Mutating a minibinder against a CBS domain-containing protein

The target was a CBS domain-containing protein from Thermodesulfobacteriota.

Target sequence: MKAKDIMVTDVPSITTKTTVAEAVRIMKSNFGDESFLNAAPGLIVVNERGGLAGILTPLSIITAIMDGAPEGKSDPAFFGSLCDRIKDLPISVIMEHQPISVTQDASVSDVARLFLTHRFQRVPVVDGKKVVGIIYRSRLLFAISQSLQVAP

Starting binder sequence: GPPEEEEDEEELRRLIEELRRLEREIARLAEDGDPAVYERFDEAIRIARRAKRGDPDALEYLAYIMLDVIEVLIDNERFREAAQ

Computed backbone of the complex, before any changes:
Amino acid sequence: MKAKDIMVTDVPSITTKTTVAEAVRIMKSNFGDESFLNAAPGLIVVNERGGLAGILTPLSIITAIMDGAPEGKSDPAFFGSLCDRIKDLPISVIMEHQPISVTQDASVSDVARLFLTHRFQRVPVVDGKKVVGIIYRSRLLFAISQSLQVAP
Amino acid sequence: GPPEEEEDEEELRRLIEELRRLEREIARLAEDGDPAVYERFDEAIRIARRAKRGDPDALEYLAYIMLDVIEVLIDNERFREAAQ
């Protein structure tokens, strides 16, 4: 069983020019408000040729805000200015660059080892530079679970 | 599971509930143009920082709820005008 056998090919993606505000709306519309346990919110970022440029997650956005905000401050001008600067930023400024990916021929055991080592929620699947799919941790666990239920 | 895992799940549940309450308060305060919105937002940031020191999976869930908070603030014209 290989990465291509468990990957999802309808990949939610955005470009390096997408703004943070637009990305927030896309994340909210694609992953819903109510079921965090069944979703692995995150967007694959592609360049103009469909190549993997990065990954953007809710954590990427919140980390950028936390890094820019002093602890214990409630300065209205500072927080308002911070949010205004962030919302119009291209996501390429805050995304995870050069994310770990697998090829579609990678074995499921190698993919599982990668998820365990790095505690990933999702891993892009590439063919050369082009994004061809995404593996969610829940999908990987389900596929492994089914293989263990098969008795001789 | 072990008692330690049960306490971590309960703590995550409490943080989620607290963030959801803050989200609703922030939405109301932002709509009214009430400067207390900034204090509530700082409180939400403190919750996120607490979760960051804990379980990374828990932080992923809280970060998604924090997007609701951020969306309210990004989209609210009164909040943006007050910041200028």
């Amino acid at each position: 069983m290989k990465a291509k056998d468990i990957m999802v090919t309808d990949v939610p993606s955005i470009t390096t020019k997408t703004t943070v505000a637009e990305a927030v709306r896309i994340m909210k519309s694609n992953f819903g408000d109510e079921s965090f346990l069944n979703a692995a919110p995150g967007l694959i970022v592609v360049n103009e040729r469909g190549g993997l440029a990065g990954i953007l997650t809710p954590l990427s956005i919140i980390t950028a805000i936390m890094d820019g905000a002093p602890e214990g401050k409630s300065d209205p001008a500072f927080f308002g200015s911070l949010c205004d600067r962030i919302k119009d930023l291209p996501i390429s400024v805050i995304m995870e660059h050069q994310p770990i990916s697998v090829t579609q021929d990678a074995s499921v055991s190698d993919v599982a080892r990668l998820f365990l080592t790095h505690r990933f929620q999702r891993v892009p699947v590439v063919d050369g530079k082009k994004v061809v799919g995404i593996i969610y941790r829940s999908r990987l666990l389900f596929a492994i679970s089914q293989s263990l239920q098969v008795a001789p | 599971g072990p008692p330690e895992e049960e306490e971590d799940e309960e703590e995550l549940r409490r943080l989620i509930e607290e963030l959801r309450r803050l989200e609703r308060e922030i939405a109301r305060l932002a709509e009214d143009g009430d400067p207390a919105v900034y204090e509530r937002f700082d409180e939400a940031i403190r919750i996120a920082r607490r979760a960051k020191r804990g379980d990374p999976d828990a932080l992923e869930y809280l970060a998604y709820i924090m997007l609701d908070v951020i969306e309210v603030l990004i989209d609210n014209e009164r909040f943006r005008e007050a910041a200028q």

Every structure and every effect on binding described here came from computational prediction, not from a laboratory measurement.

Given glutamate in place of Arg20, glycine in place of Asp42 and phenylalanine in place of Ile74, the binder was predicted to bind the target better. Ile74, on the binder's third helix, had rested against the target's Lys87. The larger ring also reached the target's Val20, Ala21, Val24 and Cys83, a mostly nonpolar patch that would suit it, and its backbone hydrogen-bonded to Lys87. Positions 20 and 42 gave up their contacts with the target's Phe36 and Phe79, respectively. No single mutation could take the credit, but together they became the best design so far.

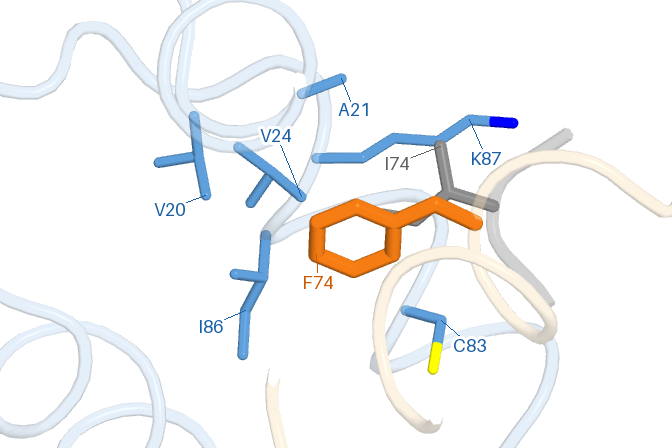
Phenylalanine (orange) in place of Ile74 (gray), with the target's Val20, Ala21, Val24, Cys83 and Lys87 (blue). In every panel, a dashed line is a polar contact in that particular model; some don't hold up in repeat predictions, and the text doesn't count them.

Next came glutamine in place of Lys52 with isoleucine in place of Phe74: a worse binder, by prediction. Position 52, on the second helix, only grazed the target's Met66 either way. Isoleucine kept the target's Ala21 and Lys87 but lost Val20, Val24, Cys83 and the backbone hydrogen bond. That thinner packing seemed the likelier cause, and Phe74 stayed.

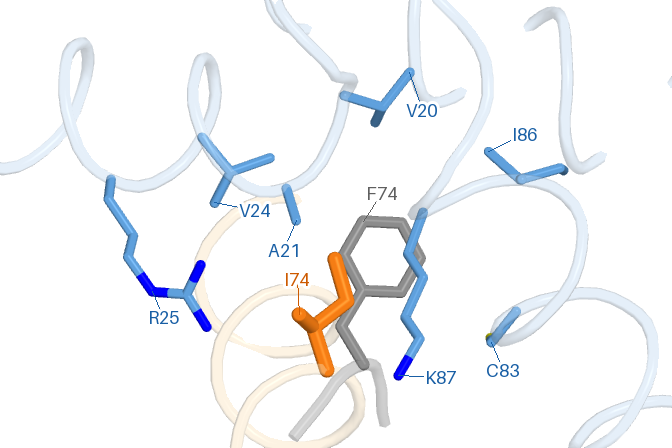
Isoleucine in place of Phe74, near the target's Val20, Ala21, Val24, Cys83 and Lys87.

With tyrosine in place of Phe41 and histidine in place of Tyr64, predicted affinity declined from the best design so far. At position 41, on the second helix, the ring held on to the target's Ile65 but lost Phe79, perhaps because a hydroxyl was unwelcome among nonpolar neighbors. Histidine, on the third helix, kept the target's Phe31 and lost Pro41. Either mutation might have been responsible, and neither was kept.

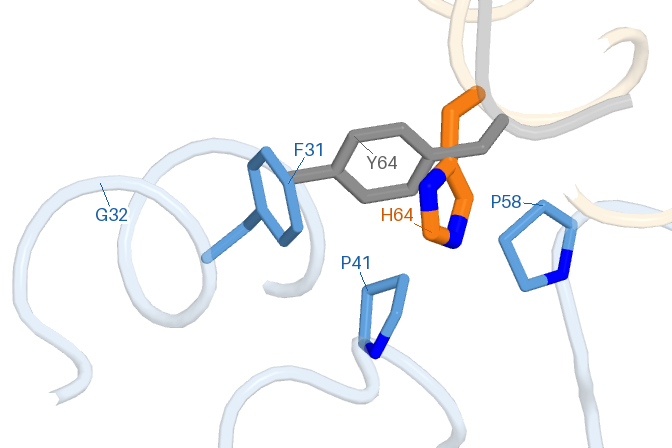
Histidine in place of Tyr64, near the target's Phe31, Gly32, Pro41 and Pro58.

When phenylalanine in place of Tyr64 and glutamine in place of Leu73 were modeled, the complex was destabilized. Phenylalanine actually touched more of the target, adding Lys28 and Pro58 to Phe31 and Pro41. Glutamine added the target's Gly80, but put a polar amide against Cys83 where leucine had been, which may have been costly. The binder's Tyr38 and Phe41 also lost some packing, and the pair was dropped.

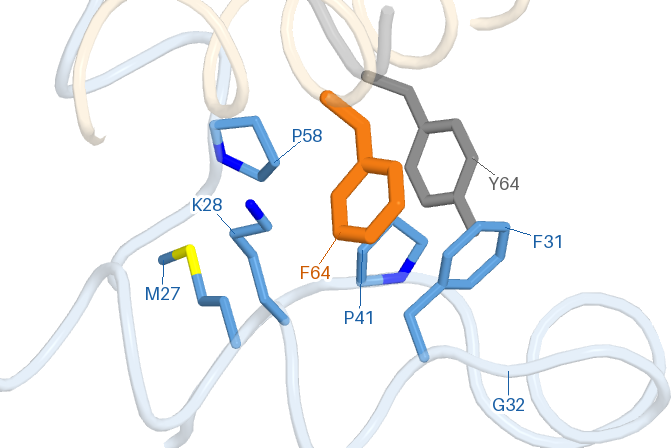
Phenylalanine in place of Tyr64, near the target's Lys28, Phe31, Pro41 and Pro58.

Given tryptophan in place of Tyr38, the binder was expected to bind about as before. The tyrosine, on the second helix, already covered the target's Pro76, Phe79 and Gly80, and the broader ring extended to Cys83. The spot apparently had room for more bulk without rewarding it, so tyrosine remained.

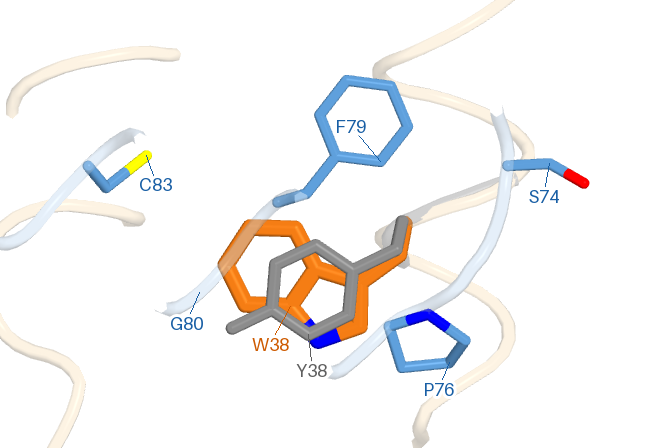
Tryptophan in place of Tyr38, with the target's Pro76, Phe79, Gly80 and Cys83.

Glutamine in place of Phe41, leucine in place of Ile45 and lysine in place of Ala83: a far worse binder in the prediction. Phe41 had lain against the target's Ile65 and Phe79, whereas glutamine merely brushed Phe79 and Cys83. Leucine kept the target's Ile65 and traded Met66 for Phe79, and lysine, on the fourth helix, lost alanine's contact with the target's Pro76. Stripping a ring from a hydrophobic patch was a plausible cause, though it was not tested alone. The candidate was discarded.

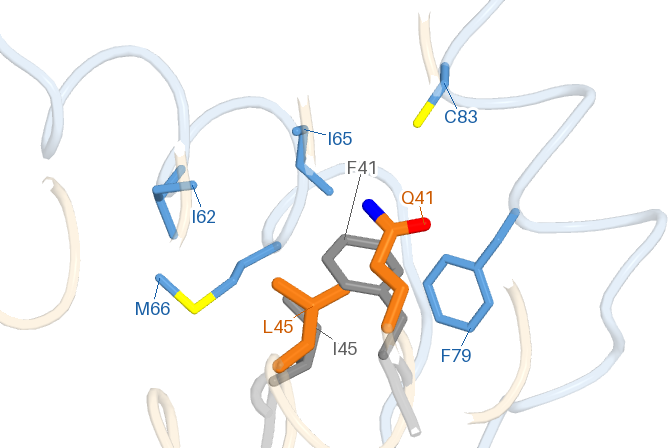
Leucine in place of Ile45 and glutamine in place of Phe41, near the target's Ile65, Met66, Phe79 and Cys83.

With methionine in place of Ile70, predicted affinity hardly departed from the best design so far. This flexible side chain on the third helix added the target's Ile61 to Ile62 and Ile65. Meanwhile, the binder's Glu71 lost its salt bridge to the target's Lys28, and Phe74 lost its backbone hydrogen bond. Gains and losses may have canceled, and isoleucine was retained.

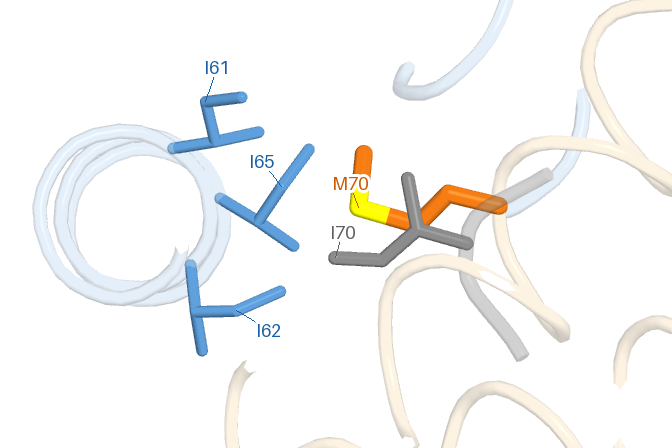
Methionine in place of Ile70, against the target's Ile61, Ile62 and Ile65.

When asparagine in place of Tyr64 was modeled, the complex was stabilized. The small polar side chain gave up the target's Phe31 and touched only Pro41, so its own contacts did not explain the gain. Elsewhere, salt bridges formed from the binder's Arg53 to the target's Glu71 and from the binder's Asp57 to the target's Arg119. Removing the ring may have let the binder settle differently, which would fit the earlier candidates that kept a ring here and brought no benefit. This became the best design so far.

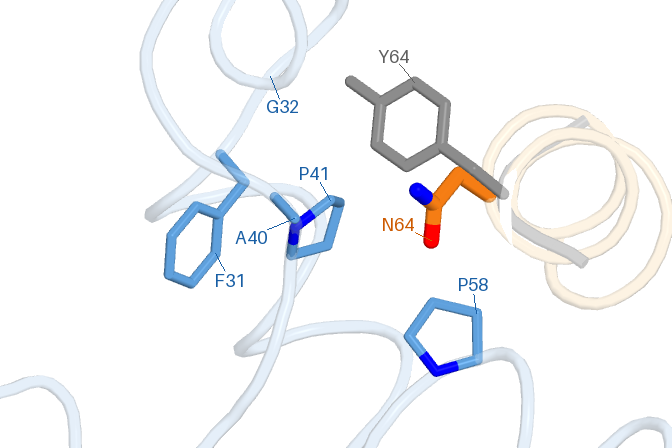
Asparagine in place of Tyr64, near the target's Phe31 and Pro41.

Given phenylalanine in place of Leu67 and lysine in place of Glu71, the binder was predicted to bind far worse. Leu67, on the third helix, had nestled among the target's Val24, Met27, Lys28 and Pro58, and the rigid ring lost Val24. The binder's Glu71 had formed a salt bridge with the target's Lys28, so lysine replaced an attraction with a pair of positive charges. Poor shape and charge repulsion could both have contributed, and neither mutation went forward.

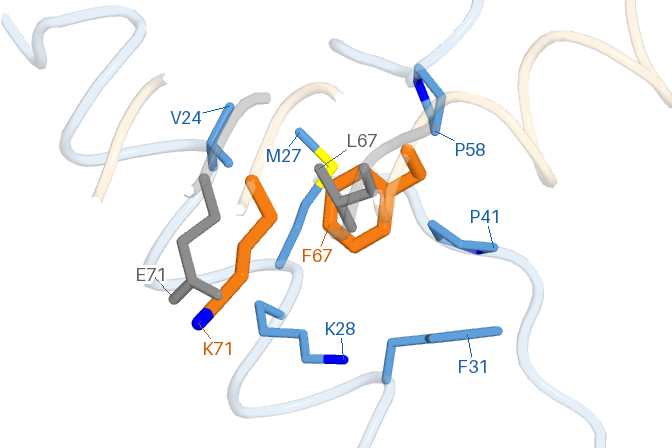
Phenylalanine in place of Leu67 and lysine in place of Glu71, with the target's Val24, Met27, Lys28 and Pro58.

Leucine in place of Tyr38, glutamine in place of Pro56 and phenylalanine in place of Leu59: a worse predicted binder. Leucine preserved tyrosine's contacts with the target's Pro76 and Gly80. Early in the third helix, glutamine just skimmed the target's Leu59, and phenylalanine added Ile62 to the target's Leu59 and Met66. Those contacts gave little reason for a decline, but farther along, the binder's Glu71 salt bridge and Phe74 hydrogen bond disappeared. The candidate was set aside.

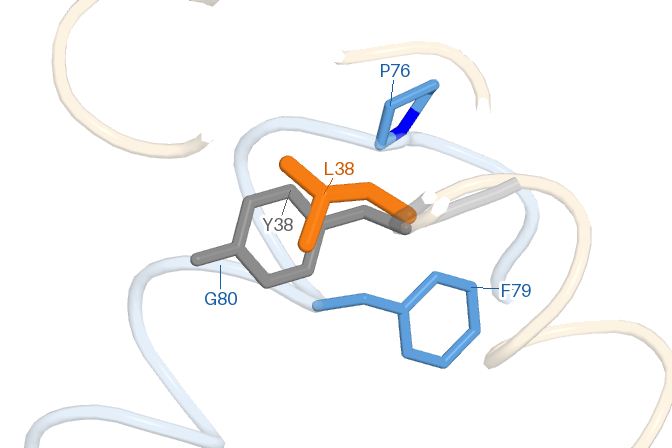
Leucine in place of Tyr38, near the target's Pro76, Phe79 and Gly80.

With valine in place of both Ile47 and Ala48, computed affinity stayed about level with the best design so far. Position 47, on the second helix, made no lasting contact before or after. At position 48, valine pressed against the target's Met66, which alanine had only grazed, but the binder's Leu59 lost that same methionine and Asp57 lost its salt bridge. The pair was not adopted.

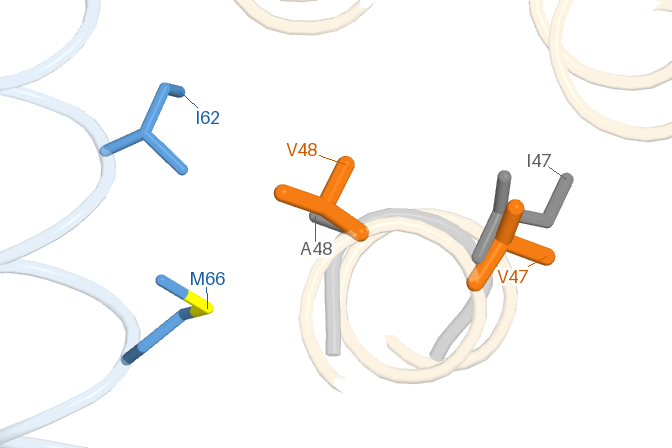
Valine in place of both Ala48 and Ile47, near the target's Ile62 and Met66.

When valine in place of Ala48 was modeled alone, the complex was essentially unaffected. Again valine met the target's Met66, while the binder's Leu59 lost Met66 and its Ala63 lost the target's Ile62. The extra bulk seemed to redistribute packing rather than add to it, and alanine stayed.

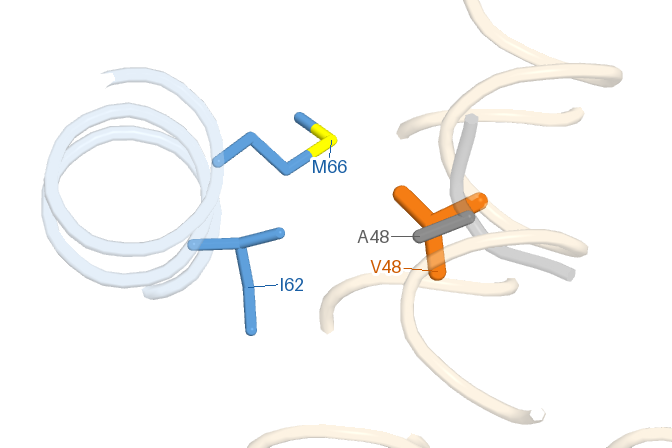
Valine in place of Ala48, beside the target's Ile62 and Met66.

Given phenylalanine in place of Leu59 on its own, the binder was expected to bind worse. The ring kept the target's Leu59 but lost Met66, and the binder's nearby Ala63 came away from the target's Leu59 and Ile62. Both here and in the earlier combination, the binder's Ile70 also lost the target's Ile61, suggesting that a ring disturbed how the third helix sat. Leucine was kept.

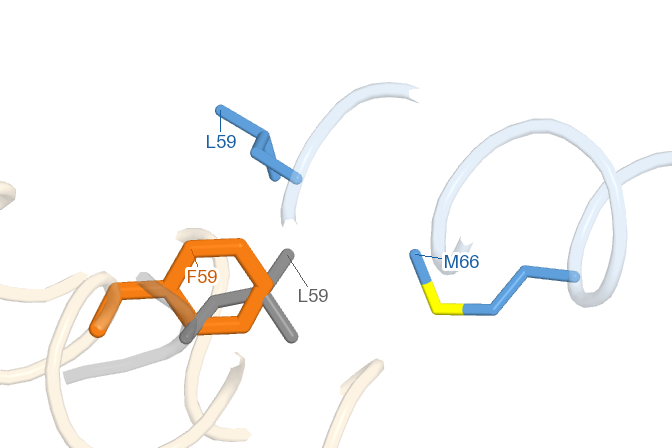
Phenylalanine in place of the binder's Leu59, near the target's Leu59 and Met66.

Aspartate in place of Gly42, restoring the starting residue: a worse binder, as computed. Glycine had scarcely met the target's Phe79, whereas aspartate lay against both Phe79 and Lys73. A carboxylate crowded against a nonpolar ring may have been unfavorable, and the binder's Arg53 lost its salt bridge too. Glycine stayed, and the result suggested it had contributed to the first candidate's predicted gain.

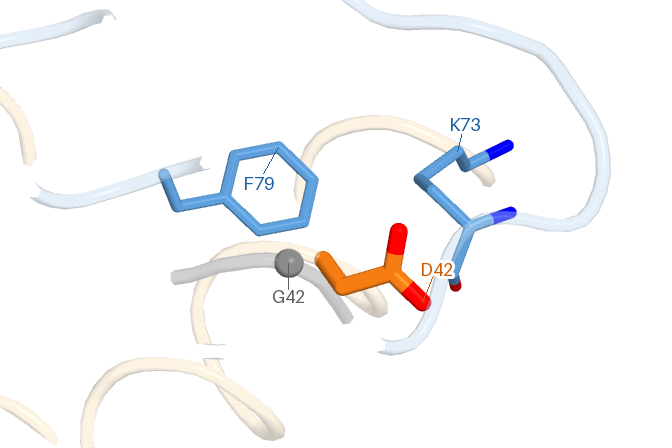
Aspartate in place of Gly42, with the target's Lys73 and Phe79.

With valine in place of Tyr38, methionine in place of Ile45 and tyrosine in place of Leu59, predicted affinity fell far below the best design so far. The binder shifted on the target. Valine touched the target's Phe79 instead of Pro76 and Gly80, and methionine moved from Ile65 and Phe79 to Ile62 and Met66. Tyrosine hydrogen-bonded to the backbone of the target's Leu59 but lost Met66. The binder's Arg49 also lost its hydrogen bonds to the backbone of the target's Met66 and Ala69. With so much rearranged, no one mutation could be blamed, and all were dropped.

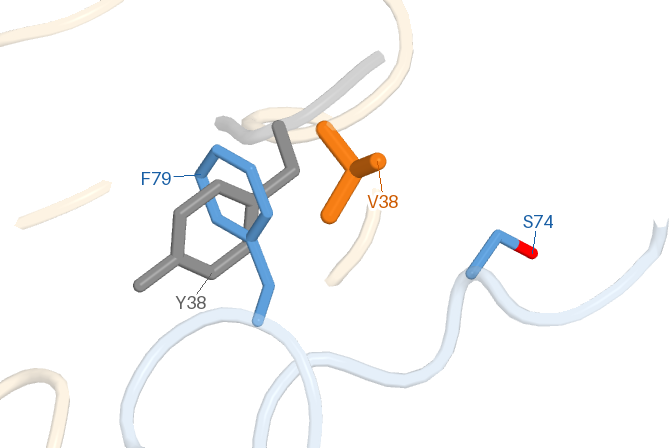
Valine in place of Tyr38, with the old binder laid onto the new pose, near the target's Ser74 and Phe79.

When alanine in place of Val37 and glutamate in place of Arg46 were modeled, the complex was stabilized. Neither old residue, both on the second helix, had made lasting contact with the target, nor did the alanine. Glutamate, however, lay against the target's loop at Glu71 and Gly72 and hydrogen-bonded to the Gly72 backbone. That bond may have outweighed the nearby negative charge of the target's Glu71, although an indirect effect of alanine remained possible. The pair became the best design so far.

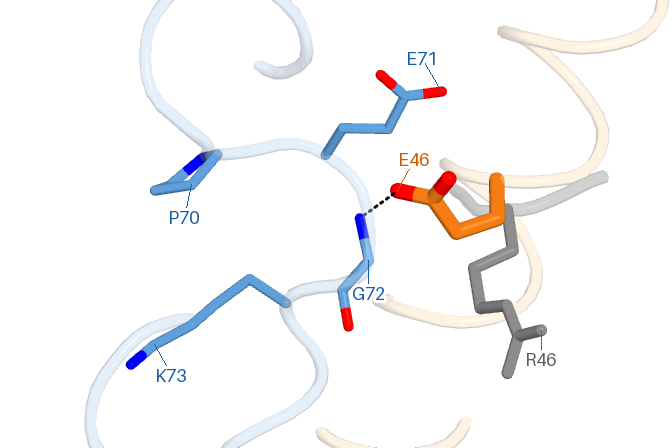
Glutamate in place of Arg46, beside the target's Pro70, Glu71, Gly72 and Lys73.

Given serine in place of Pro3, the binder was predicted to bind much the same. This position at the start of the first helix did not engage the target with either residue, which likely explained the indifference. Proline remained.

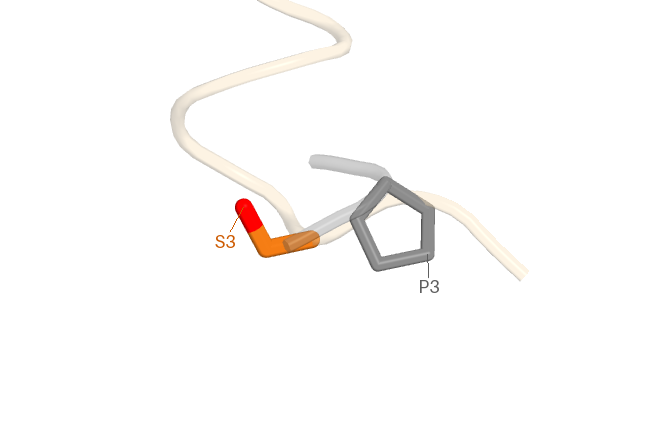
Serine in place of Pro3, with no target residue close enough to be drawn.

Leucine in place of Ile45, methionine in place of Glu46 and leucine in place of Glu71: a worse binder in the model. At position 45, leucine again traded the target's Met66 for Phe79. Methionine lost the loop contacts and the hydrogen bond to the target's Gly72, and leucine at position 71 kept the target's Val24 but lost Lys28. Losing those polar partners could explain the decline, though the effects were not separated. The candidate was not kept.

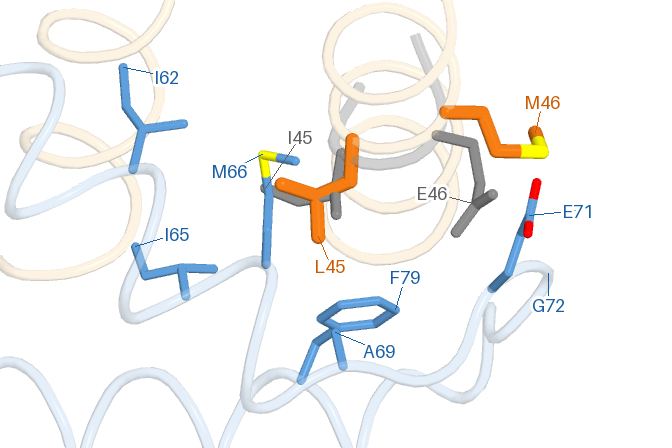
Leucine in place of Ile45 and methionine in place of Glu46, near the target's Ile65, Met66, Glu71, Gly72 and Phe79.

The best design overall carried Glu20, Ala37, Gly42, Glu46, Asn64 and Phe74. It was predicted to bind far better than the starting design, with a confidently modeled interface.

Final binder sequence: GPPEEEEDEEELRRLIEELERLEREIARLAEDGDPAAYERFGEAIEIARRAKRGDPDALEYLANIMLDVIEVLFDNERFREAAQ

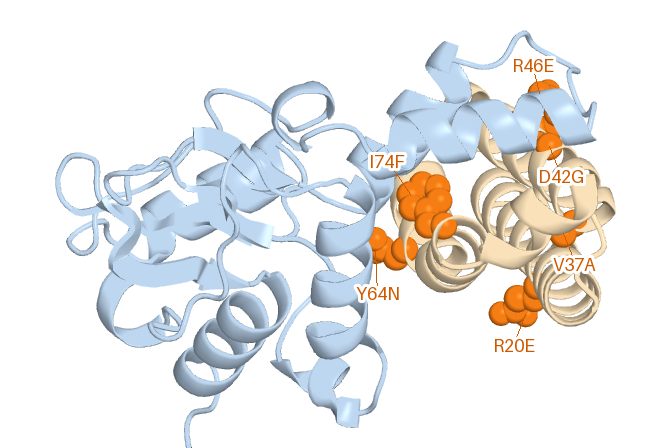
The final complex, with the target in pale blue, the binder in pale orange and the side chains that differ from the start as orange spheres.

So what did this target want from a binder? The predictions favored a hydrophobic face built from the second and third helices. On the second, the rings of Tyr38 and Phe41 covered the target's Phe79 and Cys83, with Ile45 against its Ile65 and Met66. On the third, aliphatic Leu59, Ala63, Leu67 and Ile70 lined the target's helix from Pro58 to Met66, while Phe74 filled the patch around its Val20, Val24 and Cys83. Small residues were preferred at two binder positions: glycine at 42 and asparagine at 64.

Around that core, the predictions favored complementary polar groups. The binder's Arg49 and Glu46 hydrogen-bonded to the target's backbone, and Arg53 paired with the target's Glu71. The binder's acidic Asp57, Asp68 and Asp75 met the target's Arg119, Lys28 and Arg25, respectively, with the binder's Glu71 also beside Lys28.

The predictions argued against a ring at binder position 59 and aspartate at 42. Less certainly, because these mutations came in combinations, they disfavored polar groups at 41, a ring at 67, a smaller residue at 74 and the loss of glutamate at 46 or 71. Tryptophan at 38, valine at 48 and methionine at 70 each touched more of the target without improving predicted binding.